Side-chain swaps in a nanobody designed against a Micromonospora helix-turn-helix protein

A small helical protein offers little surface to grip, and the site considered here mixed nonpolar side chains with charged and polar ones. A binder had to cover enough of it to pay for displacing water, without stranding charges. All structures were predicted, and every statement about binding was computed from them rather than measured.

Target: MTRRRFSPHALRARRTQLGVSQKKLAEVLNVAPATVCDWENGRKTPANHRLPDLATVLYCPMDDLFEAVAA

Starting nanobody: QVQLQESGGGLVQAGGSLRLSCAASGSTFRLYNPGWYRQAPGKEREFVATIDWEGKTNYADSVKGRFTISRDNAKNTVYLQMNSLKPEDTAVYYCAVRPALFDLGESPPLYWGQGTQVTVSS

The predicted pose of the binder on its target:
Amino acid sequence: MTRRRFSPHALRARRTQLGVSQKKLAEVLNVAPATVCDWENGRKTPANHRLPDLATVLYCPMDDLFEAVAA
Amino acid sequence: QVQLQESGGGLVQAGGSLRLSCAASGSTFRLYNPGWYRQAPGKEREFVATIDWEGKTNYADSVKGRFTISRDNAKNTVYLQMNSLKPEDTAVYYCAVRPALFDLGESPPLYWGQGTQVTVSS
């Protein structure tokens, strides 16, 4: 069974693909811009309750924001 | 992943008022730009009103000054207050949503309600 974890790289890639700034994403999610920056740089991981909001706002499957561990 | 349910439709005399409600479930409503659309018999579905995640509204010319869209994010609900109703407002009214981050002005809504009938008699 493959373990998966939140991917800062996947978040940044999807946001950039949509042409959305970190500031704009933060505004829609009602978080500080530093919070999005911390997520994308791996300093913090989004709380579990925020993952559905991220998938909704980025209009992608939640699994797209995760990566395999020890692959 | 969003389910939408309209209510508040009915029969009303010309000049009257109705308030439509659209309750959303399944996902966080504040992350969508909801709107109202309508389809009269034999006609194409047409835009009525939208309200974005920042509260900015837009209206079809045919309803400006008579209809007001509003949203209550705490209740996951969008409303359409319809005043000074005319027989030509008779239609099935649909609630629909688009994701908040899309600047695709012409992209169609992603999720639709089932519709509620509004009938305006003379």

Residues were numbered sequentially along each chain, not by an antibody scheme. Each trial made swaps in the parent, the best nanobody up to that point.

The first trial combined T28N in CDR1 with L101F in CDR3. The starting design had no reliable pose, so the old residues had no assignable contacts. The modelled interaction got stronger, and this variant became the parent. Phe101 packed against the target's Val20, Leu25, Val28 and Val57, while Asn28 grazed target Asp53. A ring plausibly suited that nonpolar cluster, but the trial could not divide the credit.

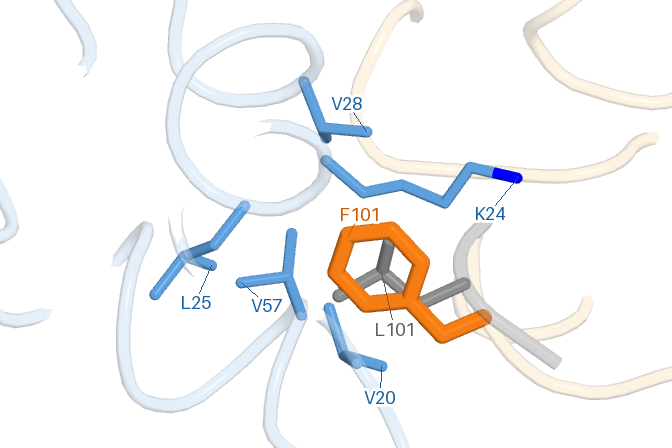
L101F near target Val20, Lys24, Leu25, Val28 and Val57, with the old side chain gray, the new one orange and target residues blue. Throughout, dashed lines are the polar contacts of just the one model drawn; only those that persist from model to model count as bonds in the text.

L110K put a positive charge in place of a CDR3 leucine that rested on target Tyr59. Predicted binding was weaker. Lysine still reached Tyr59, but the binder's Phe102 lost its packing on target Leu18, suggesting that the long, charged chain unsettled the loop.

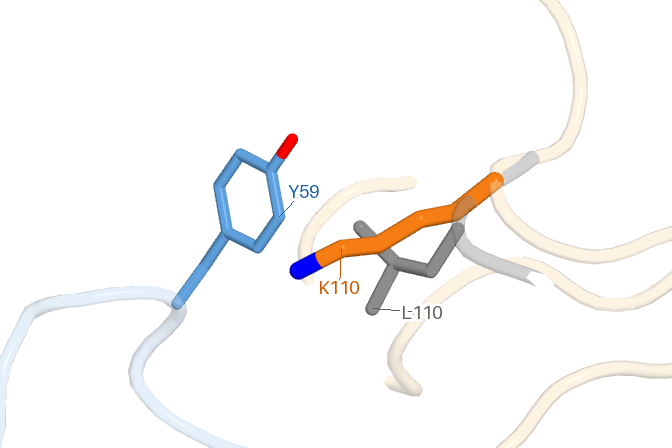
L110K beside target Tyr59.

Y32R replaced the CDR1 tyrosine that lay against target Thr56. The modelled interaction became much weaker, and no dependable pose remained. A flexible, charged arginine probably could not reproduce the ring's packing.

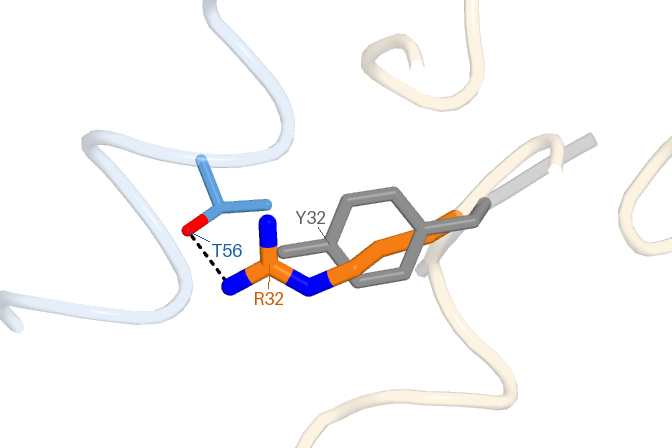
Y32R beside target Thr56.

N28Y enlarged the binder's Asn28, which only brushed target Asp53. Predicted binding fell sharply, and the complex could no longer be placed with confidence. There may have been too little room for a ring at this polar edge.

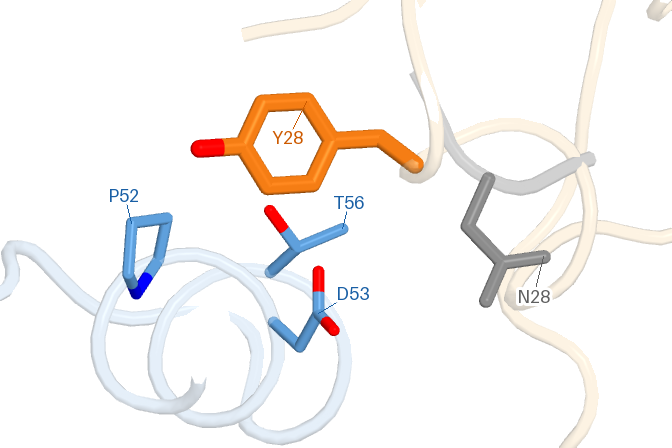
N28Y near target Pro52, Asp53 and Thr56.

D103S removed a negative charge from CDR3, where Asp103 had no persistent contact with the target. The modelled interaction was essentially unchanged, and the parent was retained. Serine also stayed clear of the target. The binder's Trp53 stopped packing on target Glu27, while its Glu54 no longer sat near that like charge, changes that may have offset each other.

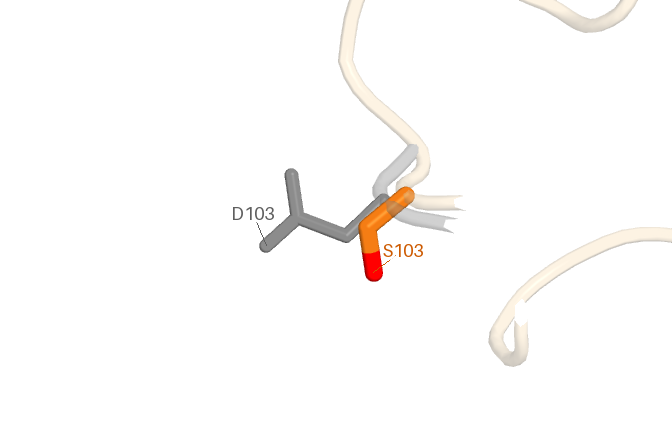
D103S, with no target residue close enough to draw.

L110I rearranged the branching of the binder leucine on target Tyr59. Predicted binding stayed about the same, and the swap was not kept. Isoleucine made the same contact, as expected from its similar size and nonpolar character.

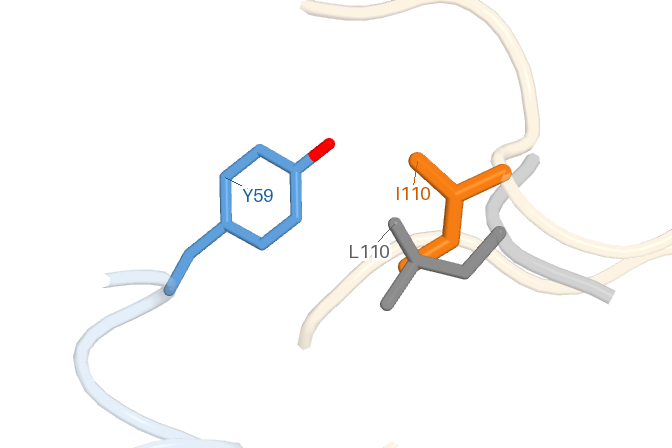
L110I beside target Tyr59.

R30G removed the side chain of a CDR1 arginine that hydrogen-bonded to the backbone of target Glu27 and Val28. The result was weaker predicted binding. Glycine barely reached Val28, so the lost hydrogen bonds were a likely cause, perhaps together with added loop flexibility.

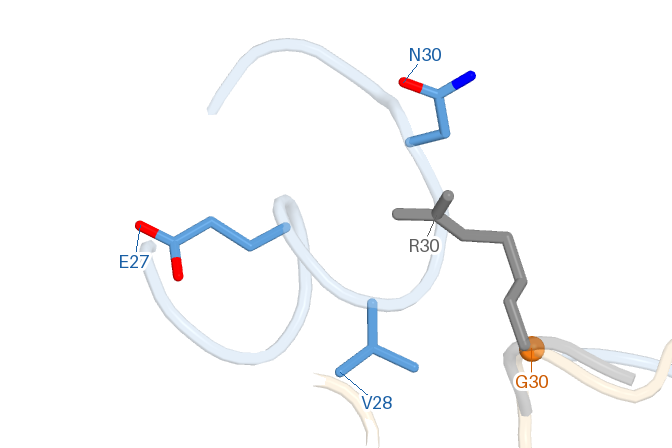
R30G near target Glu27, Val28 and Asn30.

L110W exchanged the binder leucine contacting target Tyr59 for the largest aromatic side chain. The modelled interaction weakened, and the pose became uncertain. Although aromatic rings can stack, tryptophan may have been too bulky here.

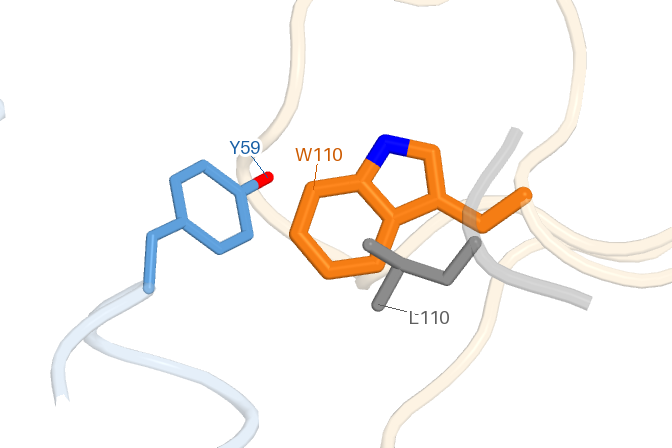
L110W beside target Tyr59.

R98A shortened an arginine at the base of CDR3 that made no steady contact with the target. Predicted binding was much stronger, and the variant became the parent. Ala98 had no steady contact either, so direct interactions did not explain the gain. Removing bulk and charge might have let the loop settle more favorably.

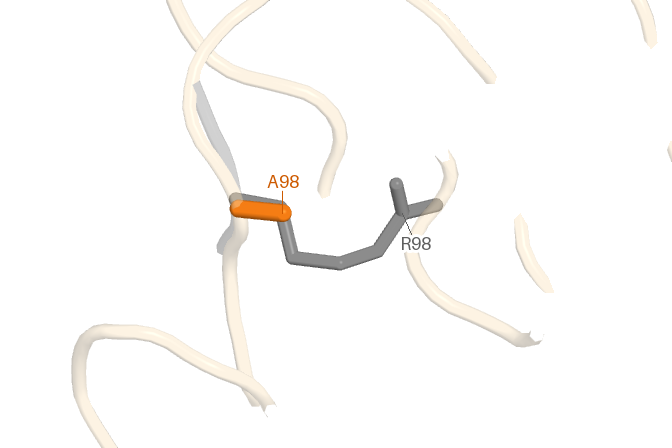
R98A, with no target residue close enough to draw.

Y32S substituted a small hydroxyl-bearing residue for the binder tyrosine on target Thr56. The modelled interaction was far weaker, with no trustworthy pose. A hydroxyl alone apparently could not stand in for the ring.

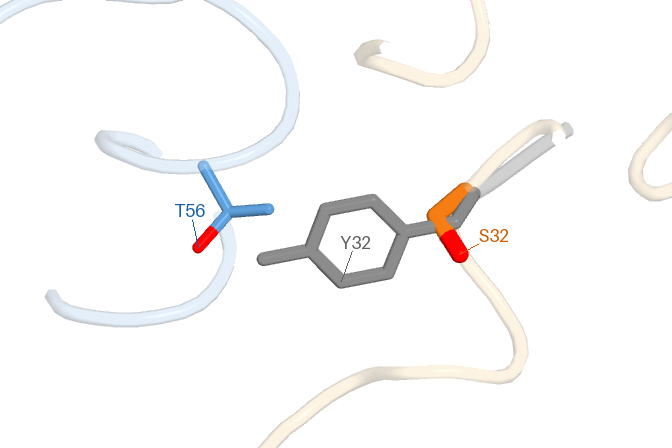
Y32S beside target Thr56.

Y32H put a smaller ring in place of that tyrosine, which packed on target Thr56. Little changed in predicted binding, and the parent stayed. Histidine only skimmed Thr56, but the binder's Ser27 gained a hydrogen bond to it. The ring may have preserved the loop's shape while the new bond compensated for lighter packing.

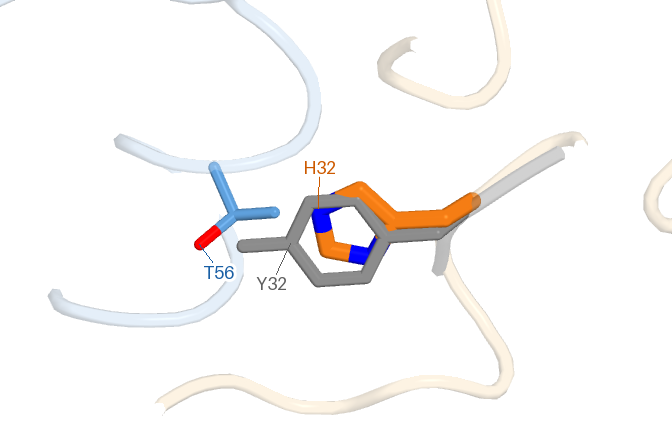
Y32H beside target Thr56.

F101L restored the starting residue at a binder position where phenylalanine now packed on target Val20, Lys24, Leu25, Val28 and Val57. A large loss of predicted binding followed. Leucine reached only Val20 and Val57. This single swap supported a role for Phe101 itself: nonpolar character seemed insufficient without the breadth to span the patch.

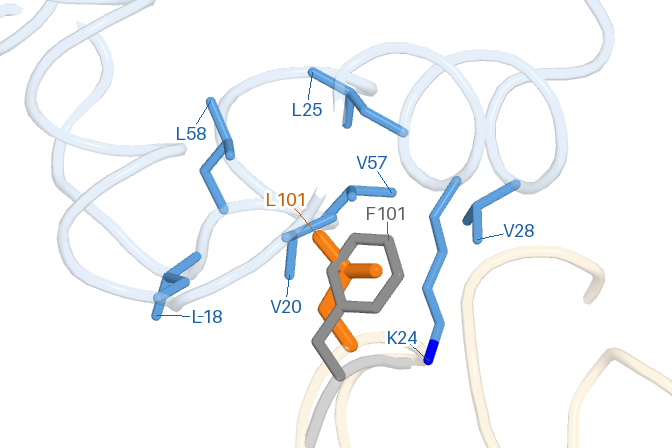
F101L near target Leu18, Val20, Lys24, Leu25, Val28, Val57 and Leu58.

N28S and Y32N were tried together. In this parent, the binder's Asn28 hydrogen-bonded to target Asp53 and its Tyr32 packed on target Thr56. The modelled interaction weakened greatly, leaving no reliable pose. Loss of the ring would fit the earlier serine result, but the swaps could not be separated.

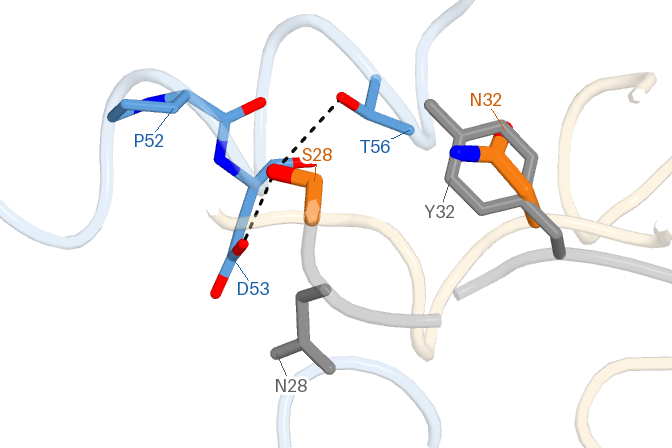
N28S and Y32N near target Pro52, Asp53 and Thr56.

P99N replaced a CDR3 proline that packed on target Tyr59. Predicted binding was far weaker, and the pose was no longer well defined. Proline both offers a nonpolar surface and restrains the backbone, and either loss could have mattered.

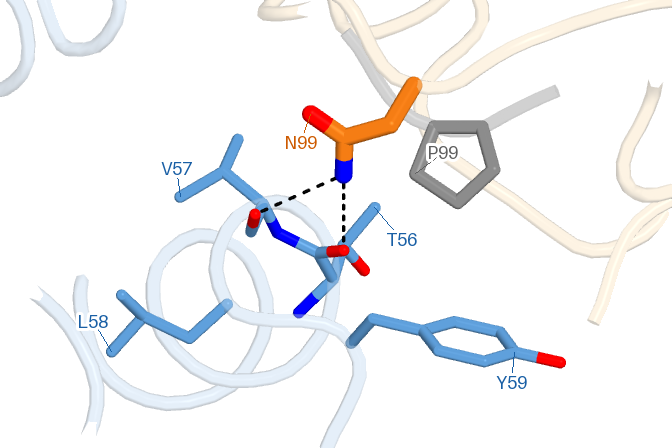
P99N near target Thr56, Val57, Leu58 and Tyr59.

L110A trimmed the binder leucine on target Tyr59 to a methyl side chain. The modelled interaction got stronger, and the swap was carried forward. Alanine still packed on Tyr59. Taken with the lysine, isoleucine and tryptophan trials on an earlier parent, this suggested that a small nonpolar contact sufficed and left the loop more room.

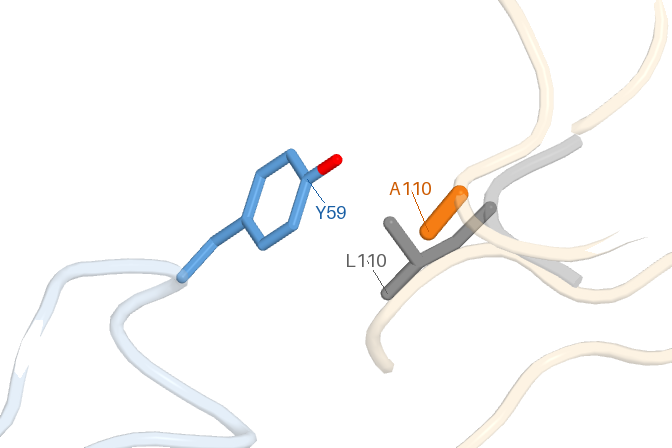
L110A beside target Tyr59.

Y32K placed lysine where the binder's tyrosine met target Thr56. Predicted binding dropped steeply. Lysine scarcely touched Thr56, although the binder's Asn28 gained a hydrogen bond to it. Histidine had also made only light contact, so the difference more likely lay in lysine's charge or lack of a ring.

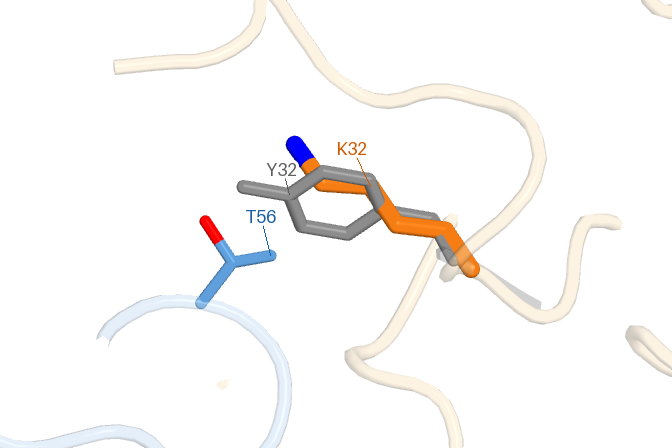
Y32K beside target Thr56.

P34A changed a CDR1 proline that had no lasting target contact. The modelled interaction held roughly level, and the swap was not adopted. Ala34 likewise stayed off the target, while the binder's Pro109 took over from Ala110 against target Tyr59, apparently an even exchange.

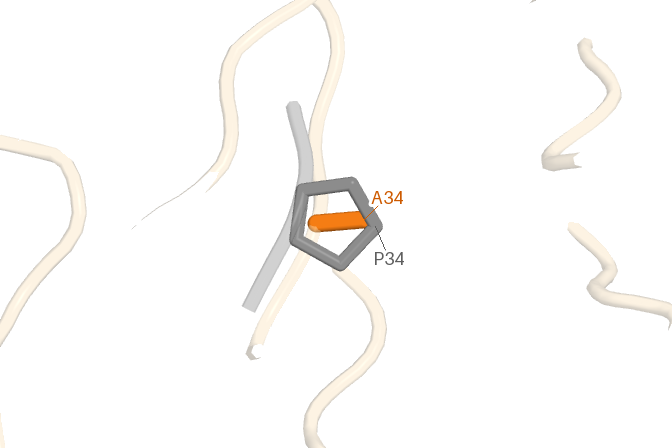
P34A, with no target residue close enough to draw.

W53Q replaced the CDR2 tryptophan that lay across target Lys24, Glu27 and Val28. Much weaker predicted binding resulted. Glutamine made no steady contact, and moving the binder's Glu54 away from the like charge of target Glu27 did not make up for it. The broad indole had probably covered the valine and the nonpolar stems of the charged residues.

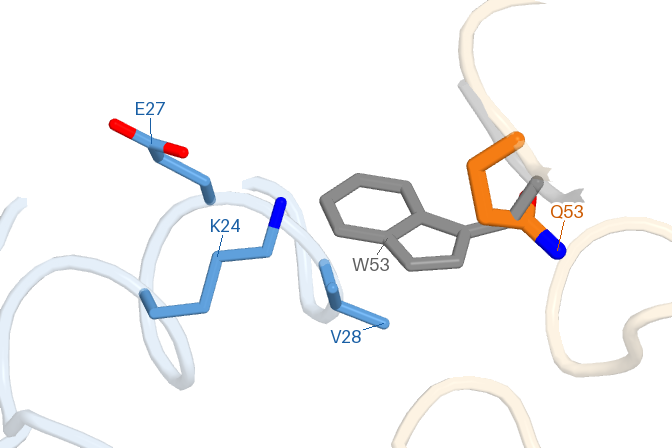
W53Q near target Lys24, Glu27 and Val28.

The best design overall carried T28N, R98A, L101F and L110A. It had a confidently modelled interface and much stronger predicted binding than the start.

Final nanobody: QVQLQESGGGLVQAGGSLRLSCAASGSNFRLYNPGWYRQAPGKEREFVATIDWEGKTNYADSVKGRFTISRDNAKNTVYLQMNSLKPEDTAVYYCAVAPAFFDLGESPPAYWGQGTQVTVSS

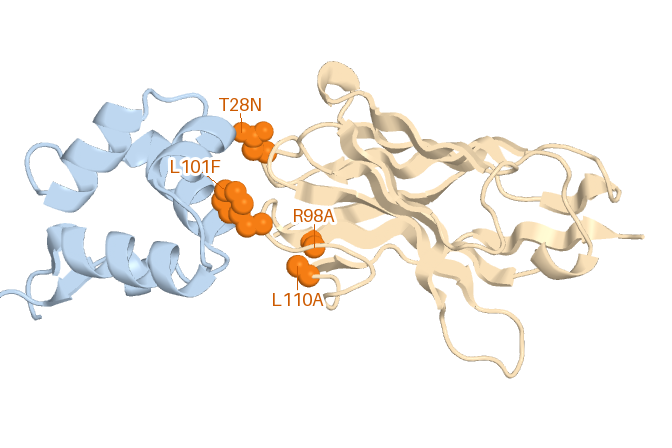
The final complex, with the target pale blue, the binder pale orange and side chains that differ from the start as orange spheres.

The predictions favored broad aromatic side chains over the target's nonpolar surface: binder Phe101 on Val20, Lys24, Leu25, Val28 and Val57, and binder Trp53 on Lys24, Glu27 and Val28. They also favored a ring at binder position 32 beside target Thr56, arginine at 30 to hydrogen-bond to the backbone of target Val28, and proline at 99 with alanine at 110 against target Tyr59. Alanine was strongly preferred to arginine at 98, despite making no steady contact.

Other contacts in the final model were never tested by a swap. Binder Leu31 packed on target Val28, Asp53, Thr56 and Val57, and binder Phe102 on target Leu18 and Tyr59. Binder Glu54 formed a salt bridge with target Lys24, though it sat close to the like charge of target Glu27.

In the binder, the predictions argued against leucine at 101, glutamine at 53, glycine at 30, asparagine at 99 and tyrosine at 28. They also disfavored serine or a positively charged chain at 32, and lysine or tryptophan at 110.